# Designing a nanobody against a Bacteroidota winged helix-turn-helix regulator

The site on this winged helix-turn-helix transcriptional regulator from Bacteroidota mixes hydrophobic helix surface with acidic side chains, lysines and exposed loop backbone. A binder has to cover the nonpolar parts while offering partners to any polar groups it shields from water. The binder here is a 126-residue nanobody, which meets the site with its three variable loops, CDR1 to CDR3. All structures and binding effects described are computed, and none has been measured.

Target sequence: MLTSKNPIDFRCSCAITSSLDILGDRWILVIIKQMLIEDVETFKDFLESPEAIATNVLTKRLKLLEEIGLITKSRRPGNNKTNYYHLTKEGLELTPVIVDLAIWSHDNLRTLNPTIGDYEELEHIKSNKAAYCQKLIKNYQEKLTPQ

Starting nanobody: QVQLQESGGGLVQAGGSLRLSCAASERNGRFHYMGWFRQGPGKEREFAAAINLDLEIGYYADSVKGRFTISRDNDKNTVYLQMNSLKPDDTAVYYCAATKRWLDNIRPNADKYDYWGQGTQVTVSS

The two are predicted to dock like this:
């Protein structure tokens, strides 16, 4: 459960609408996908991603995500200049949402965006989505134990 | 800086076999695909094979299907390309490639791979 220093003015008591008060902009789920899937950890790497987020937008979104407890920020010993961002347990619980967005977009948006290909992989993912999500989460958690 | 290092290239007679290896220089986070592209003399670089590392499913160009097998080492970010029944047309520099991109028309499209090795020469004599 998120430990909230409530920076959000939620519009109503509906659970779906409340989630969209956080997740319903163009960038929050992109940032989470970049961390979960593409192993992005630093401000520089977020800026260099193909989605091309602007610096001021990234700053505000990372601050929000940290304040509501979906990510953490840390520094490595001997490096006071670089922040490393990682998903919390609560952030990782959005994994099925990320996977379902990919499935829905593949199935419904290819006419509007024909650069979305026919990904054979999705049939394997759909057939056992829960196990696939757990594998993504497990692989993410394993990287958090540096060797 | 991620580096990919190929090994296993060399000279072999037609009908022979070689196994290529590609290892990441360090643990580099998590790749979703690794694969092999090749460039023969006077030809453009072409896709040979790729593996989805999450699903452990291999994908192959038609020209190598049935003869080449891509696999991975479960304990490492190392990928192997077993090349059997080699033909002179398989002569090429073989490049290992890797990407952290996901579900993005990756497999045959070289521009989707962000990490590349230096290449290893495979020469198949008649």
């Amino acid at each position: 459960m998120l430990t909230s220093k409530n920076p959000i003015d939620f519009r109503c008591s509906c659970a779906i609408t409340s989630s969209l008060d956080i997740l319903g902009d163009r960038w929050i789920l992109v940032i989470i996908k970049q961390m979960l899937i593409e192993d992005v950890e630093t401000f520089k790497d977020f800026l260099e991603s193909p989605e091309a987020i602007a610096t001021n937008v990234l700053t505000k979104r990372l601050k929000l995500l940290e304040e509501i407890g979906l990510i953490t920020k840390s520094r490595r010993p001997g490096n006071n200049k670089t922040n490393y961002y990682h998903l919390t347990k609560e952030g990782l619980e959005l994994t099925p949402v990320i996977v379902d967005l990919a499935i829905w977009s593949h199935d419904n948006l290819r006419t509007l965006n024909p650069t979305i290909g026919d990904y054979e992989e999705l049939e394997h993912i759909k057939s056992n989505k829960a196990a696939y999500c757990q594998k993504l989460i497990k692989n993410y958690q394993e990287k958090l134990t540096p060797q | 800086q991620v580096q990919l290092q190929e090994s296993g290239g060399g000279l072999v007679q037609a009908g022979g076999s070689l196994r290529l290896s590609c290892a990441a220089s360090e643990r580099n986070g998590r790749f979703h695909y690794m694969g092999w592209f090749r460039q023969g003399p006077g030809k453009e670089r072409e896709f040979a094979a790729a593996i989805n590392l999450d699903l452990e499913i291999g994908y192959y160009a038609d020209s190598v299907k049935g003869r080449f097998t891509i696999s991975r080492d479960n304990d490492k970010n190392t990928v192997y390309l077993q090349m059997n029944s080699l033909k002179p047309d398989d002569t090429a520099v073989y490049y290992c490639a890797a990407t952290k991109r996901w579900l993005d028309n990756i497999r045959p499209n070289a521009d989707k791979y962000d990490y590349w090795g230096q290449g290893t020469q495979v020469t198949v004599s008649s």

Residues are numbered sequentially along each chain, not by an antibody scheme. Each round changes the reference, meaning the best nanobody so far, and is compared with it.

## 1. Positions 55 and 102

Leucine 55 to isoleucine in CDR2 is paired with tryptophan 102 to valine in CDR3. Leu55 rests on target Glu121, His124 and Tyr132. Trp102 lies against target Ile37, Val99, Ala102 and Tyr132, hydrogen bonding to the last.

When these changes are introduced, predicted binding is weakened, and the starting design remains the reference. The variant cannot be placed reliably on the target. Valine lacks the indole's breadth and hydrogen-bond donor, while isoleucine branches closer to the backbone than leucine; either could spoil the fit.

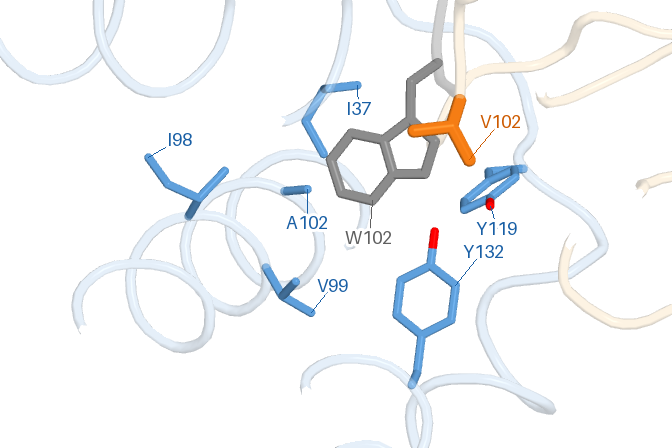
Tryptophan 102 to valine near target Ile37, Ala102 and Tyr132, with the old side chain gray, the new one orange and target residues blue. In every panel, a dashed line is a polar contact in that particular model; the text counts only contacts that most of the models share.

## 2. Positions 32 and 54

The changes are histidine 32 to asparagine in CDR1 and aspartate 54 to valine in CDR2. His32 touches target Ile37 and hydrogen bonds to its backbone. Asp54 contacts and hydrogen bonds to target Tyr132, while its backbone bonds to target Lys135.

The modelled grip tightens, and this variant becomes the reference. Asn32 keeps the bond to Ile37. Val54 gives up the bond to Tyr132 but packs against that ring and Lys135. A nonpolar group may suit this spot better than a carboxylate, although the two changes cannot be separated.

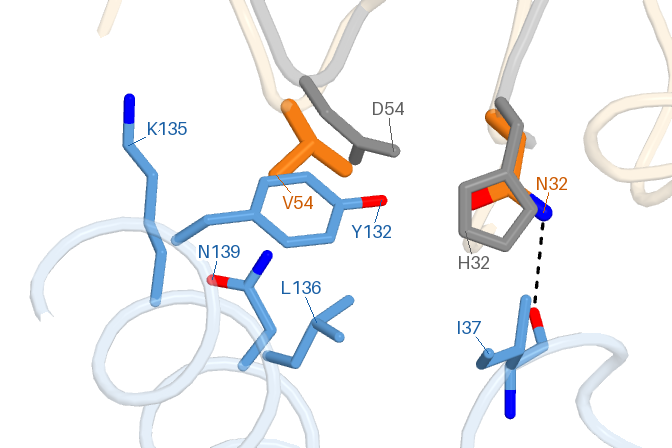
Aspartate 54 to valine and histidine 32 to asparagine, with target Ile37, Tyr132 and Lys135.

## 3. Position 29

Glycine 29 to serine alters a CDR1 residue with no lasting target contact.

This change yields a tighter predicted binder and is carried forward. Ser29 only grazes target Asp39, but neighbouring binder Arg30 gains hydrogen bonds to target Met35, Leu36 and Asp39. Serine is less flexible than glycine, so it may act by steadying the loop.

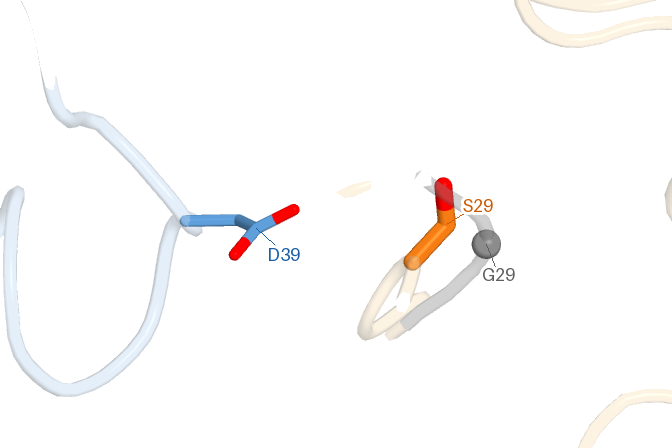
Glycine 29 to serine beside target Asp39.

## 4. Positions 103, 104 and 114

CDR3 receives leucine 103 to glycine, aspartate 104 to serine and aspartate 114 to glutamine. Leu103 packs on target Tyr119 and bonds to it through its own backbone. Asp104 brushes the same tyrosine, and Asp114 makes no regular contact.

With these introduced, computed binding improves, and all three join the reference. Gly103 scarcely meets the target and Gln114 stays clear, but Ser104 hydrogen bonds to the backbone of target Ile116 and nestles against Gly117 and Tyr119. Binder Asn52 and Tyr59 also gain hydrogen bonds to target Glu121. A closer fit and less negative charge near an acidic surface are both plausible reasons.

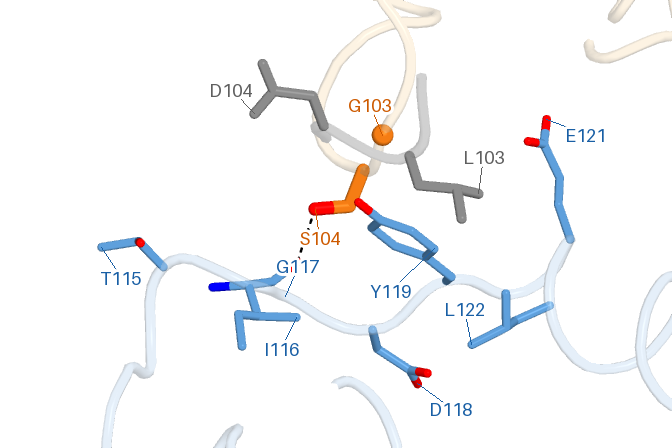
Aspartate 104 to serine and leucine 103 to glycine, with target Ile116, Gly117 and Tyr119.

## 5. Positions 30 and 105

Arginine 30 to glutamine comes with asparagine 105 to serine. Arg30 forms a salt bridge with target Asp39, bonds to the backbone of Met35 and Leu36, and lies along Asn139, Tyr140 and Lys143. Asn105 has no persistent contact in the reference.

The predicted grip loosens, so neither is kept. Gln30 still touches Asp39 and Lys143 and bonds to the backbone of Asn139, while Ser105 remains unengaged. Losing the salt bridge is a likely cost, even though glutamine avoids placing a positive charge near Lys143.

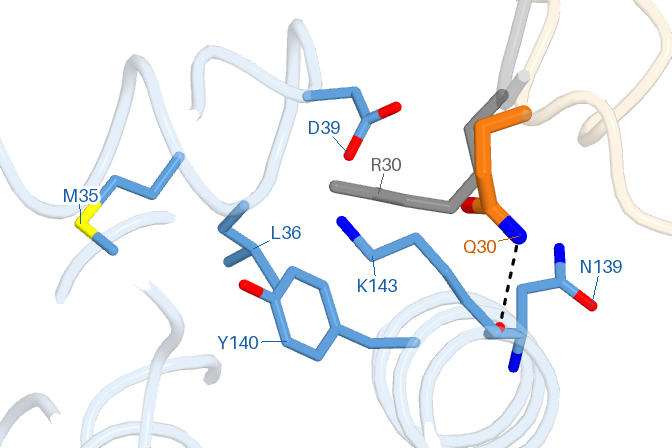
Arginine 30 to glutamine among target Met35, Leu36, Asp39, Asn139 and Lys143.

## 6. Positions 52, 54 and 59

CDR2 takes asparagine 52 to histidine, valine 54 to isoleucine and tyrosine 59 to tryptophan. Asn52 and Tyr59 both hydrogen bond to target Glu121, and Val54 sits on target Tyr132, Lys135 and Leu136.

Together they yield a looser binder in the prediction, and the reference stands. His52 hardly reaches Glu121, Ile54 loses Leu136, and Trp59 bonds to target Glu120 instead. The larger side chains appear to disturb the hydrogen bonding around Glu121.

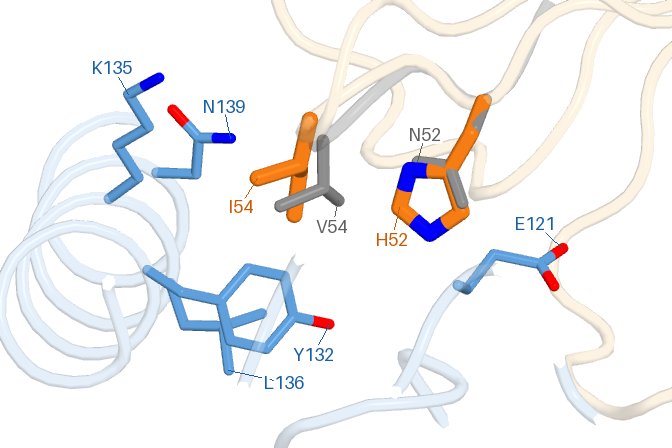
Valine 54 to isoleucine and asparagine 52 to histidine, with target Glu121, Tyr132, Lys135 and Leu136.

## 7. Position 59

Tyrosine 59 to phenylalanine removes the hydroxyl that bonds to target Glu121.

When it is introduced, predicted binding is essentially unchanged, and the reference keeps tyrosine. Phe59 packs against target Glu120 and Glu121, and binder Trp102 picks up hydrogen bonds to target Glu38 and Tyr119. The hydroxyl seems dispensable, which suggests that its loss alone does not explain round 6.

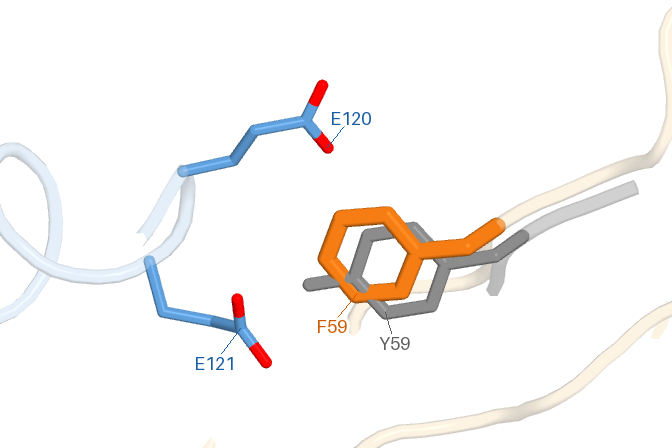
Tyrosine 59 to phenylalanine beside target Glu120 and Glu121.

## 8. Positions 30, 52 and 55

This round combines arginine 30 to leucine, asparagine 52 to alanine and leucine 55 to tyrosine. Arg30 pairs with target Asp39, Asn52 bonds to target Glu121, and Leu55 fits among target Glu121, His124, Ile125 and Tyr132.

The computed grip loosens sharply, and the variant is dropped. No dependable bound arrangement emerges. Lost polar partners or crowding by Tyr55 could each be responsible.

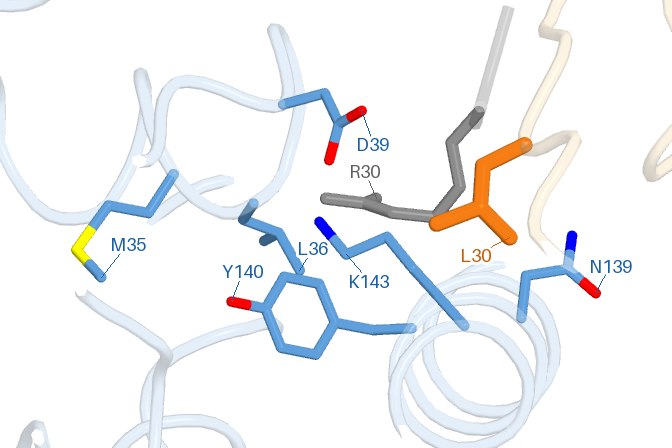
Arginine 30 to leucine, with target Met35, Leu36, Asp39 and Lys143.

## 9. Positions 101 and 107

In CDR3, arginine 101 to leucine accompanies arginine 107 to tyrosine. Arg101 skims target Glu38 and Pro50, while Arg107 forms salt bridges with target Glu120 and Glu121.

The pair yields a binder predicted to be about equivalent to the reference, which is retained. Leu101 makes no lasting contact, and Tyr107 hydrogen bonds to Glu120. That bond may partly replace the salt bridges, which often contribute little where water can reach them.

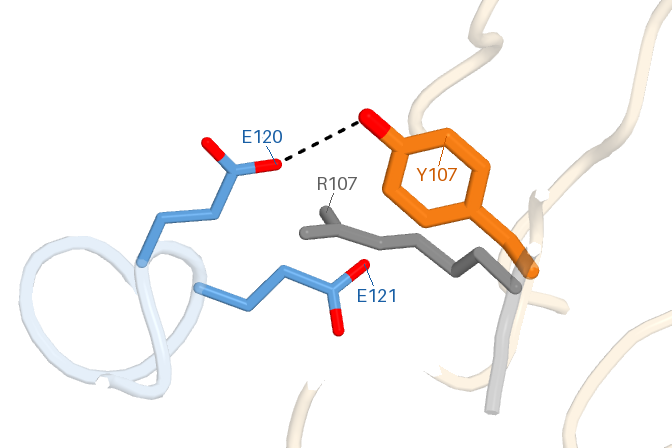
Arginine 107 to tyrosine near target Glu120 and Glu121.

## 10. Position 32

Asparagine 32 to methionine replaces the amide that hydrogen bonds to the backbone of target Ile37.

With this change, predicted binding is greatly weakened, so asparagine stays. Met32 makes only glancing contact with target Ile37, Tyr132 and Leu136. Histidine and asparagine can both donate a hydrogen bond and methionine cannot, so the position probably needs a donor despite its hydrophobic neighbours.

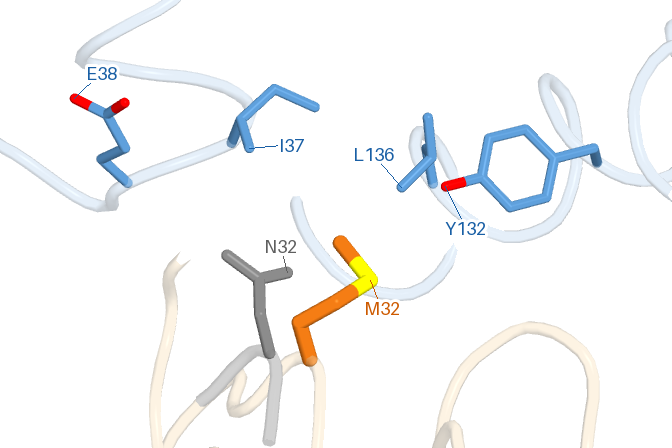
Asparagine 32 to methionine, with target Ile37, Tyr132 and Leu136.

## 11. Positions 55, 103 and 104

Leucine 55 to arginine is made with glycine 103 to proline and serine 104 to proline. Leu55 packs by target His124, Ile125 and Tyr132. Gly103 lightly touches target Tyr119, and Ser104 bonds to the backbone of target Ile116.

The modelled grip loosens greatly, and none is kept. The complex has no well-defined geometry. Arginine brings charge to a partly hydrophobic spot, and consecutive prolines restrict the CDR3 backbone, so there are competing explanations.

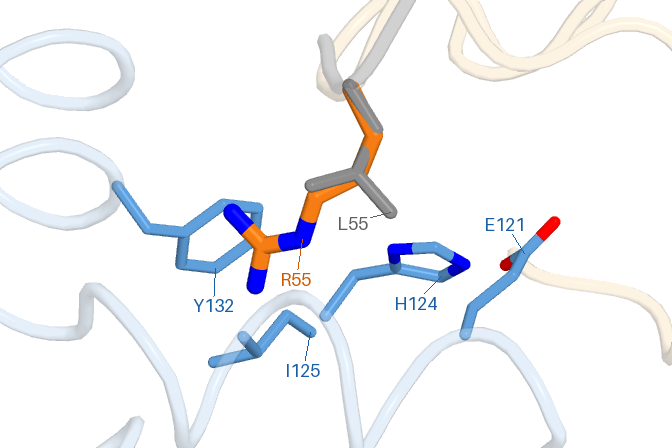
Leucine 55 to arginine, laid onto the reference's pose, with target Glu121, His124, Ile125 and Tyr132.

## 12. Positions 101, 103 and 107

The changes are arginine 101 to tryptophan, glycine 103 to glutamate and arginine 107 to tyrosine. Arg101 brushes target Glu38 and Pro50, Gly103 grazes target Tyr119, and Arg107 pairs with target Glu120 and Glu121.

These yield a looser predicted binder and are set aside. Trp101 and Glu103 remain marginal, Tyr107 now finds no partner, and binder Trp102 loses its hydrogen bond to target Tyr132. Since Tyr107 is tolerated in round 9, the bulk of Trp101 or the charge of Glu103 near an acidic loop is more suspect.

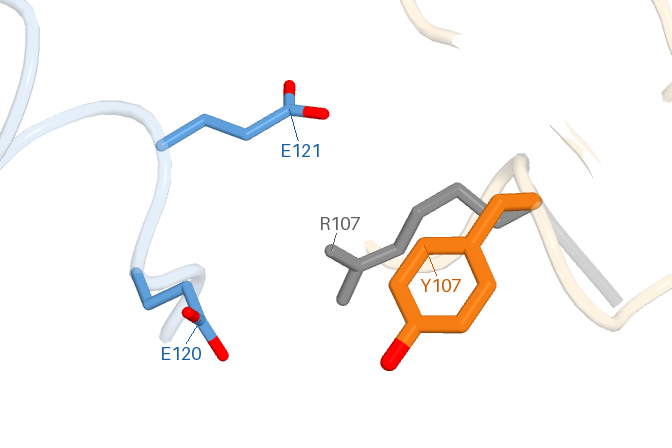
Arginine 107 to tyrosine, with target Glu120 and Glu121.

## 13. Positions 54 and 101

Valine 54 to tyrosine is paired with arginine 101 to glycine. Val54 covers target Tyr132, Lys135 and Leu136, whereas Arg101 only skirts target Glu38 and Pro50.

When both are introduced, computed binding is much weaker, and the reference holds. Tyr54 keeps the packing and adds a hydrogen bond to target Asn139, while Gly101 is out of contact. Binder Arg30 shifts, losing hydrogen bonds to target Met35 and Asp39. The contacts do not account for so large a drop; crowding or a more flexible CDR3 may contribute.

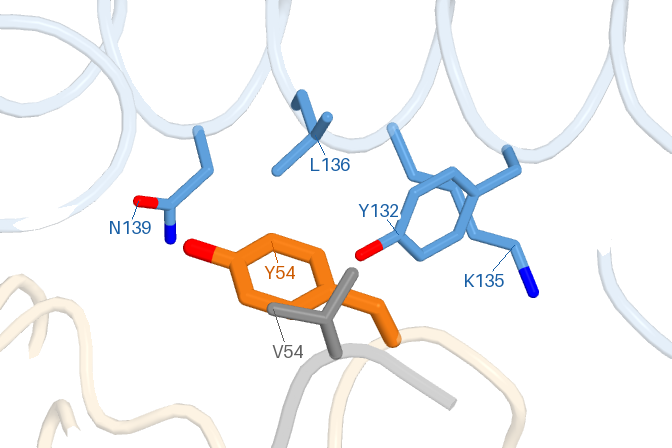
Valine 54 to tyrosine against target Tyr132, Lys135, Leu136 and Asn139.

## 14. Position 104

Serine 104 to tyrosine enlarges a residue that bonds to the backbone of target Ile116 and touches Gly117 and Tyr119.

The predicted grip neither tightens nor loosens, and serine is retained. Tyr104 rests on target Thr115 instead. Binder Trp102 exchanges its hydrogen bond to target Tyr132 for bonds to Glu38 and Glu121. The loop apparently has room for another arrangement of similar quality.

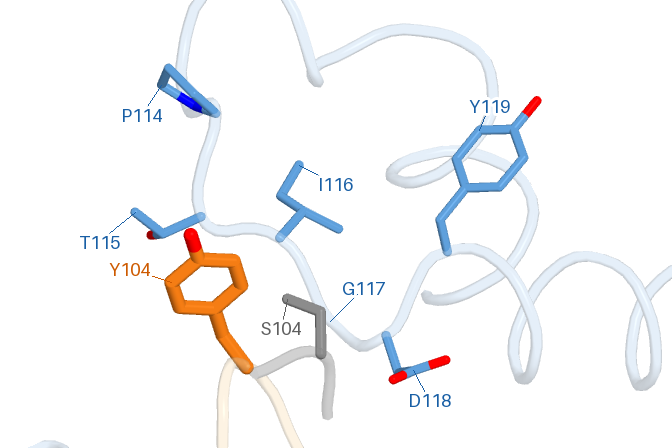
Serine 104 to tyrosine beside target Thr115, Ile116, Gly117 and Tyr119.

## 15. Positions 33 and 102

Tyrosine 33 to arginine in CDR1 comes with tryptophan 102 to leucine. Tyr33 touches and hydrogen bonds to target Glu121. Trp102 packs on target Ile37, Ala102 and Tyr119 and bonds to Tyr132.

This pair yields a far looser binder in the model and is discarded. Its position on the target is uncertain. Arginine could in principle pair with Glu121, but may fit poorly, and leucine probably cannot fill the indole's space.

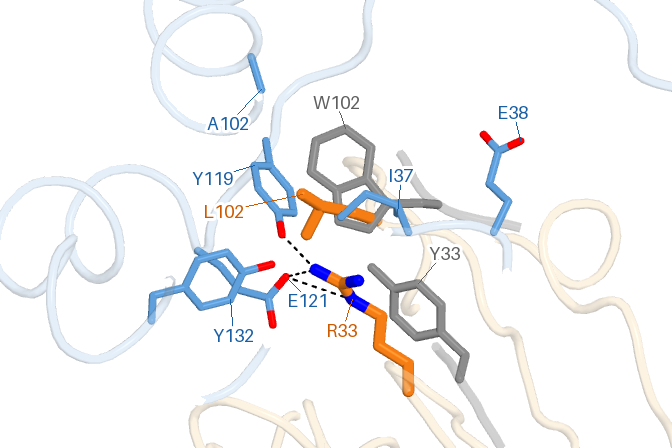
Tryptophan 102 to leucine and tyrosine 33 to arginine, with target Ile37, Ala102, Tyr119, Glu121 and Tyr132.

## 16. Positions 55 and 102

Leucine 55 to histidine is combined with tryptophan 102 to tyrosine. Both original residues touch target Tyr132, with Leu55 also against target His124 and Ile125, and Trp102 against target Ile37, Ala102 and Tyr119.

With these introduced, predicted binding falls steeply, and the reference is unchanged. The variant settles into no convincing complex. Both replacements are more polar and differently shaped, so an aromatic ring at 102 may not be enough, though His55 could equally be the cause.

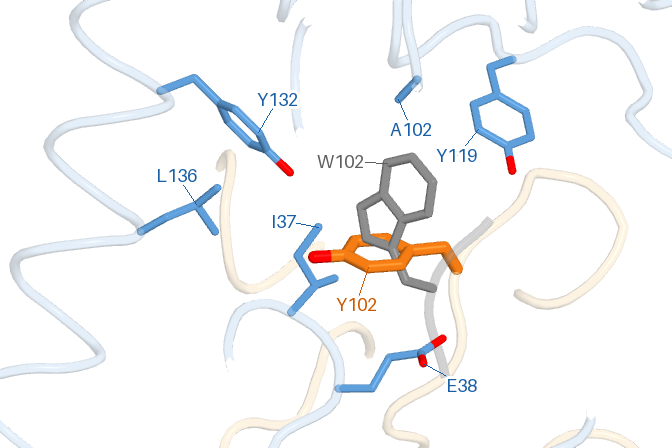
Tryptophan 102 to tyrosine, laid onto the reference's pose, with target Ile37, Ala102, Tyr119 and Tyr132.

## 17. Positions 28, 101 and 108

Asparagine 28 to threonine in CDR1 joins arginine 101 to leucine and proline 108 to aspartate in CDR3. Asn28 grazes target Asp39 and Lys143, Arg101 brushes target Glu38 and Pro50, and Pro108 has no regular contact.

The modelled grip tightens, and all three enter the reference. None of the new residues holds a contact with the target. Binder Ser29 now packs on target Asn139, and binder Arg30 gains a salt bridge with target Glu41 while losing its hydrogen bonds to Met35, Leu36 and Asp39. The benefit is probably indirect, through loop shape, and cannot be assigned to one change.

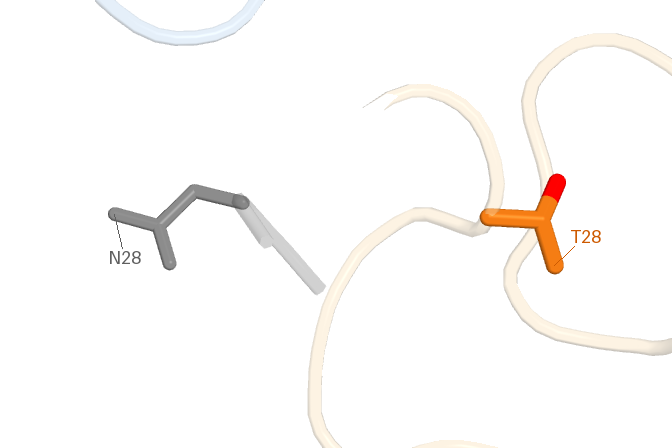
Asparagine 28 to threonine, with the old binder laid onto the new pose and no target residue close enough to draw.

## 18. Positions 55 and 104

Leucine 55 to arginine is paired with serine 104 to leucine. Leu55 lies among target Glu121, His124, Ile125 and Tyr132, and Ser104 bonds to the backbone of target Ile116.

These changes yield a much looser predicted binder and are not kept. No trustworthy binding mode is found. Because position 104 accepts tyrosine in round 14, Arg55 is the likelier cause.

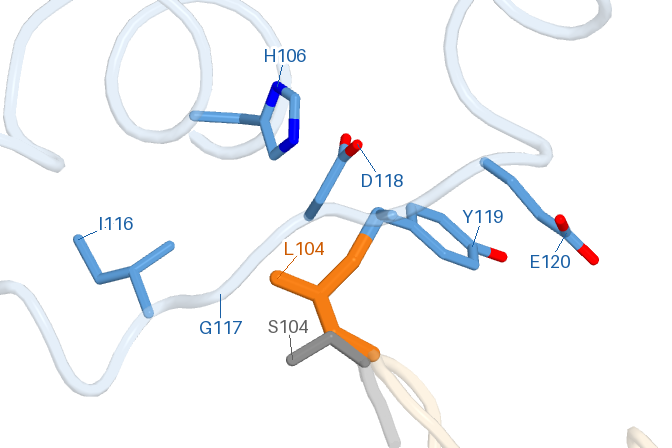
Serine 104 to leucine beside target Ile116, Gly117 and Tyr119.

## What this target wants from a binder

The best design overall comes from round 17 and also carries the changes of rounds 2, 3 and 4. It is predicted to bind far better than the starting nanobody, with a confidently modelled interface.

Final nanobody: QVQLQESGGGLVQAGGSLRLSCAASERTSRFNYMGWFRQGPGKEREFAAAINLVLEIGYYADSVKGRFTISRDNDKNTVYLQMNSLKPDDTAVYYCAATKLWGSNIRDNADKYQYWGQGTQVTVSS

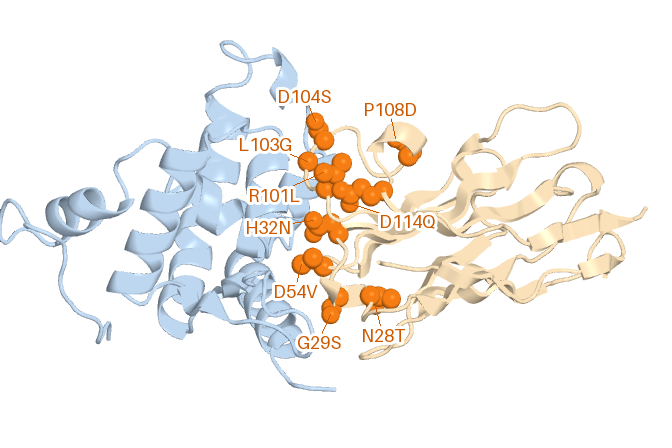
The final complex, with the target pale blue, the binder pale orange and side chains that differ from the start as orange spheres.

The predictions favor a hydrophobic centre around target Tyr132, made of binder Trp102, Leu55 and a compact nonpolar residue such as valine at 54. Every variant that replaces Leu55 or Trp102 loses a reliable pose, although neither is ever changed alone.

Around that centre, they favor specific polar partners. Binder position 32 needs a hydrogen-bond donor for the backbone of target Ile37. Binder Arg30 and Lys100 supply positive charge for target Asp39, with Arg30 also reaching Glu41, and binder Tyr33 and Asn52 bond to target Glu121. Serine at binder position 29 is preferred to glycine, showing that a residue with little contact can still matter. Binder positions 59, 104 and 107 tolerate some substitution.

The predictions argue against a nonpolar residue at binder position 32 and, less directly, against removing the charge at 30, enlarging 54, adding charge or bulk at 55, or shrinking 102.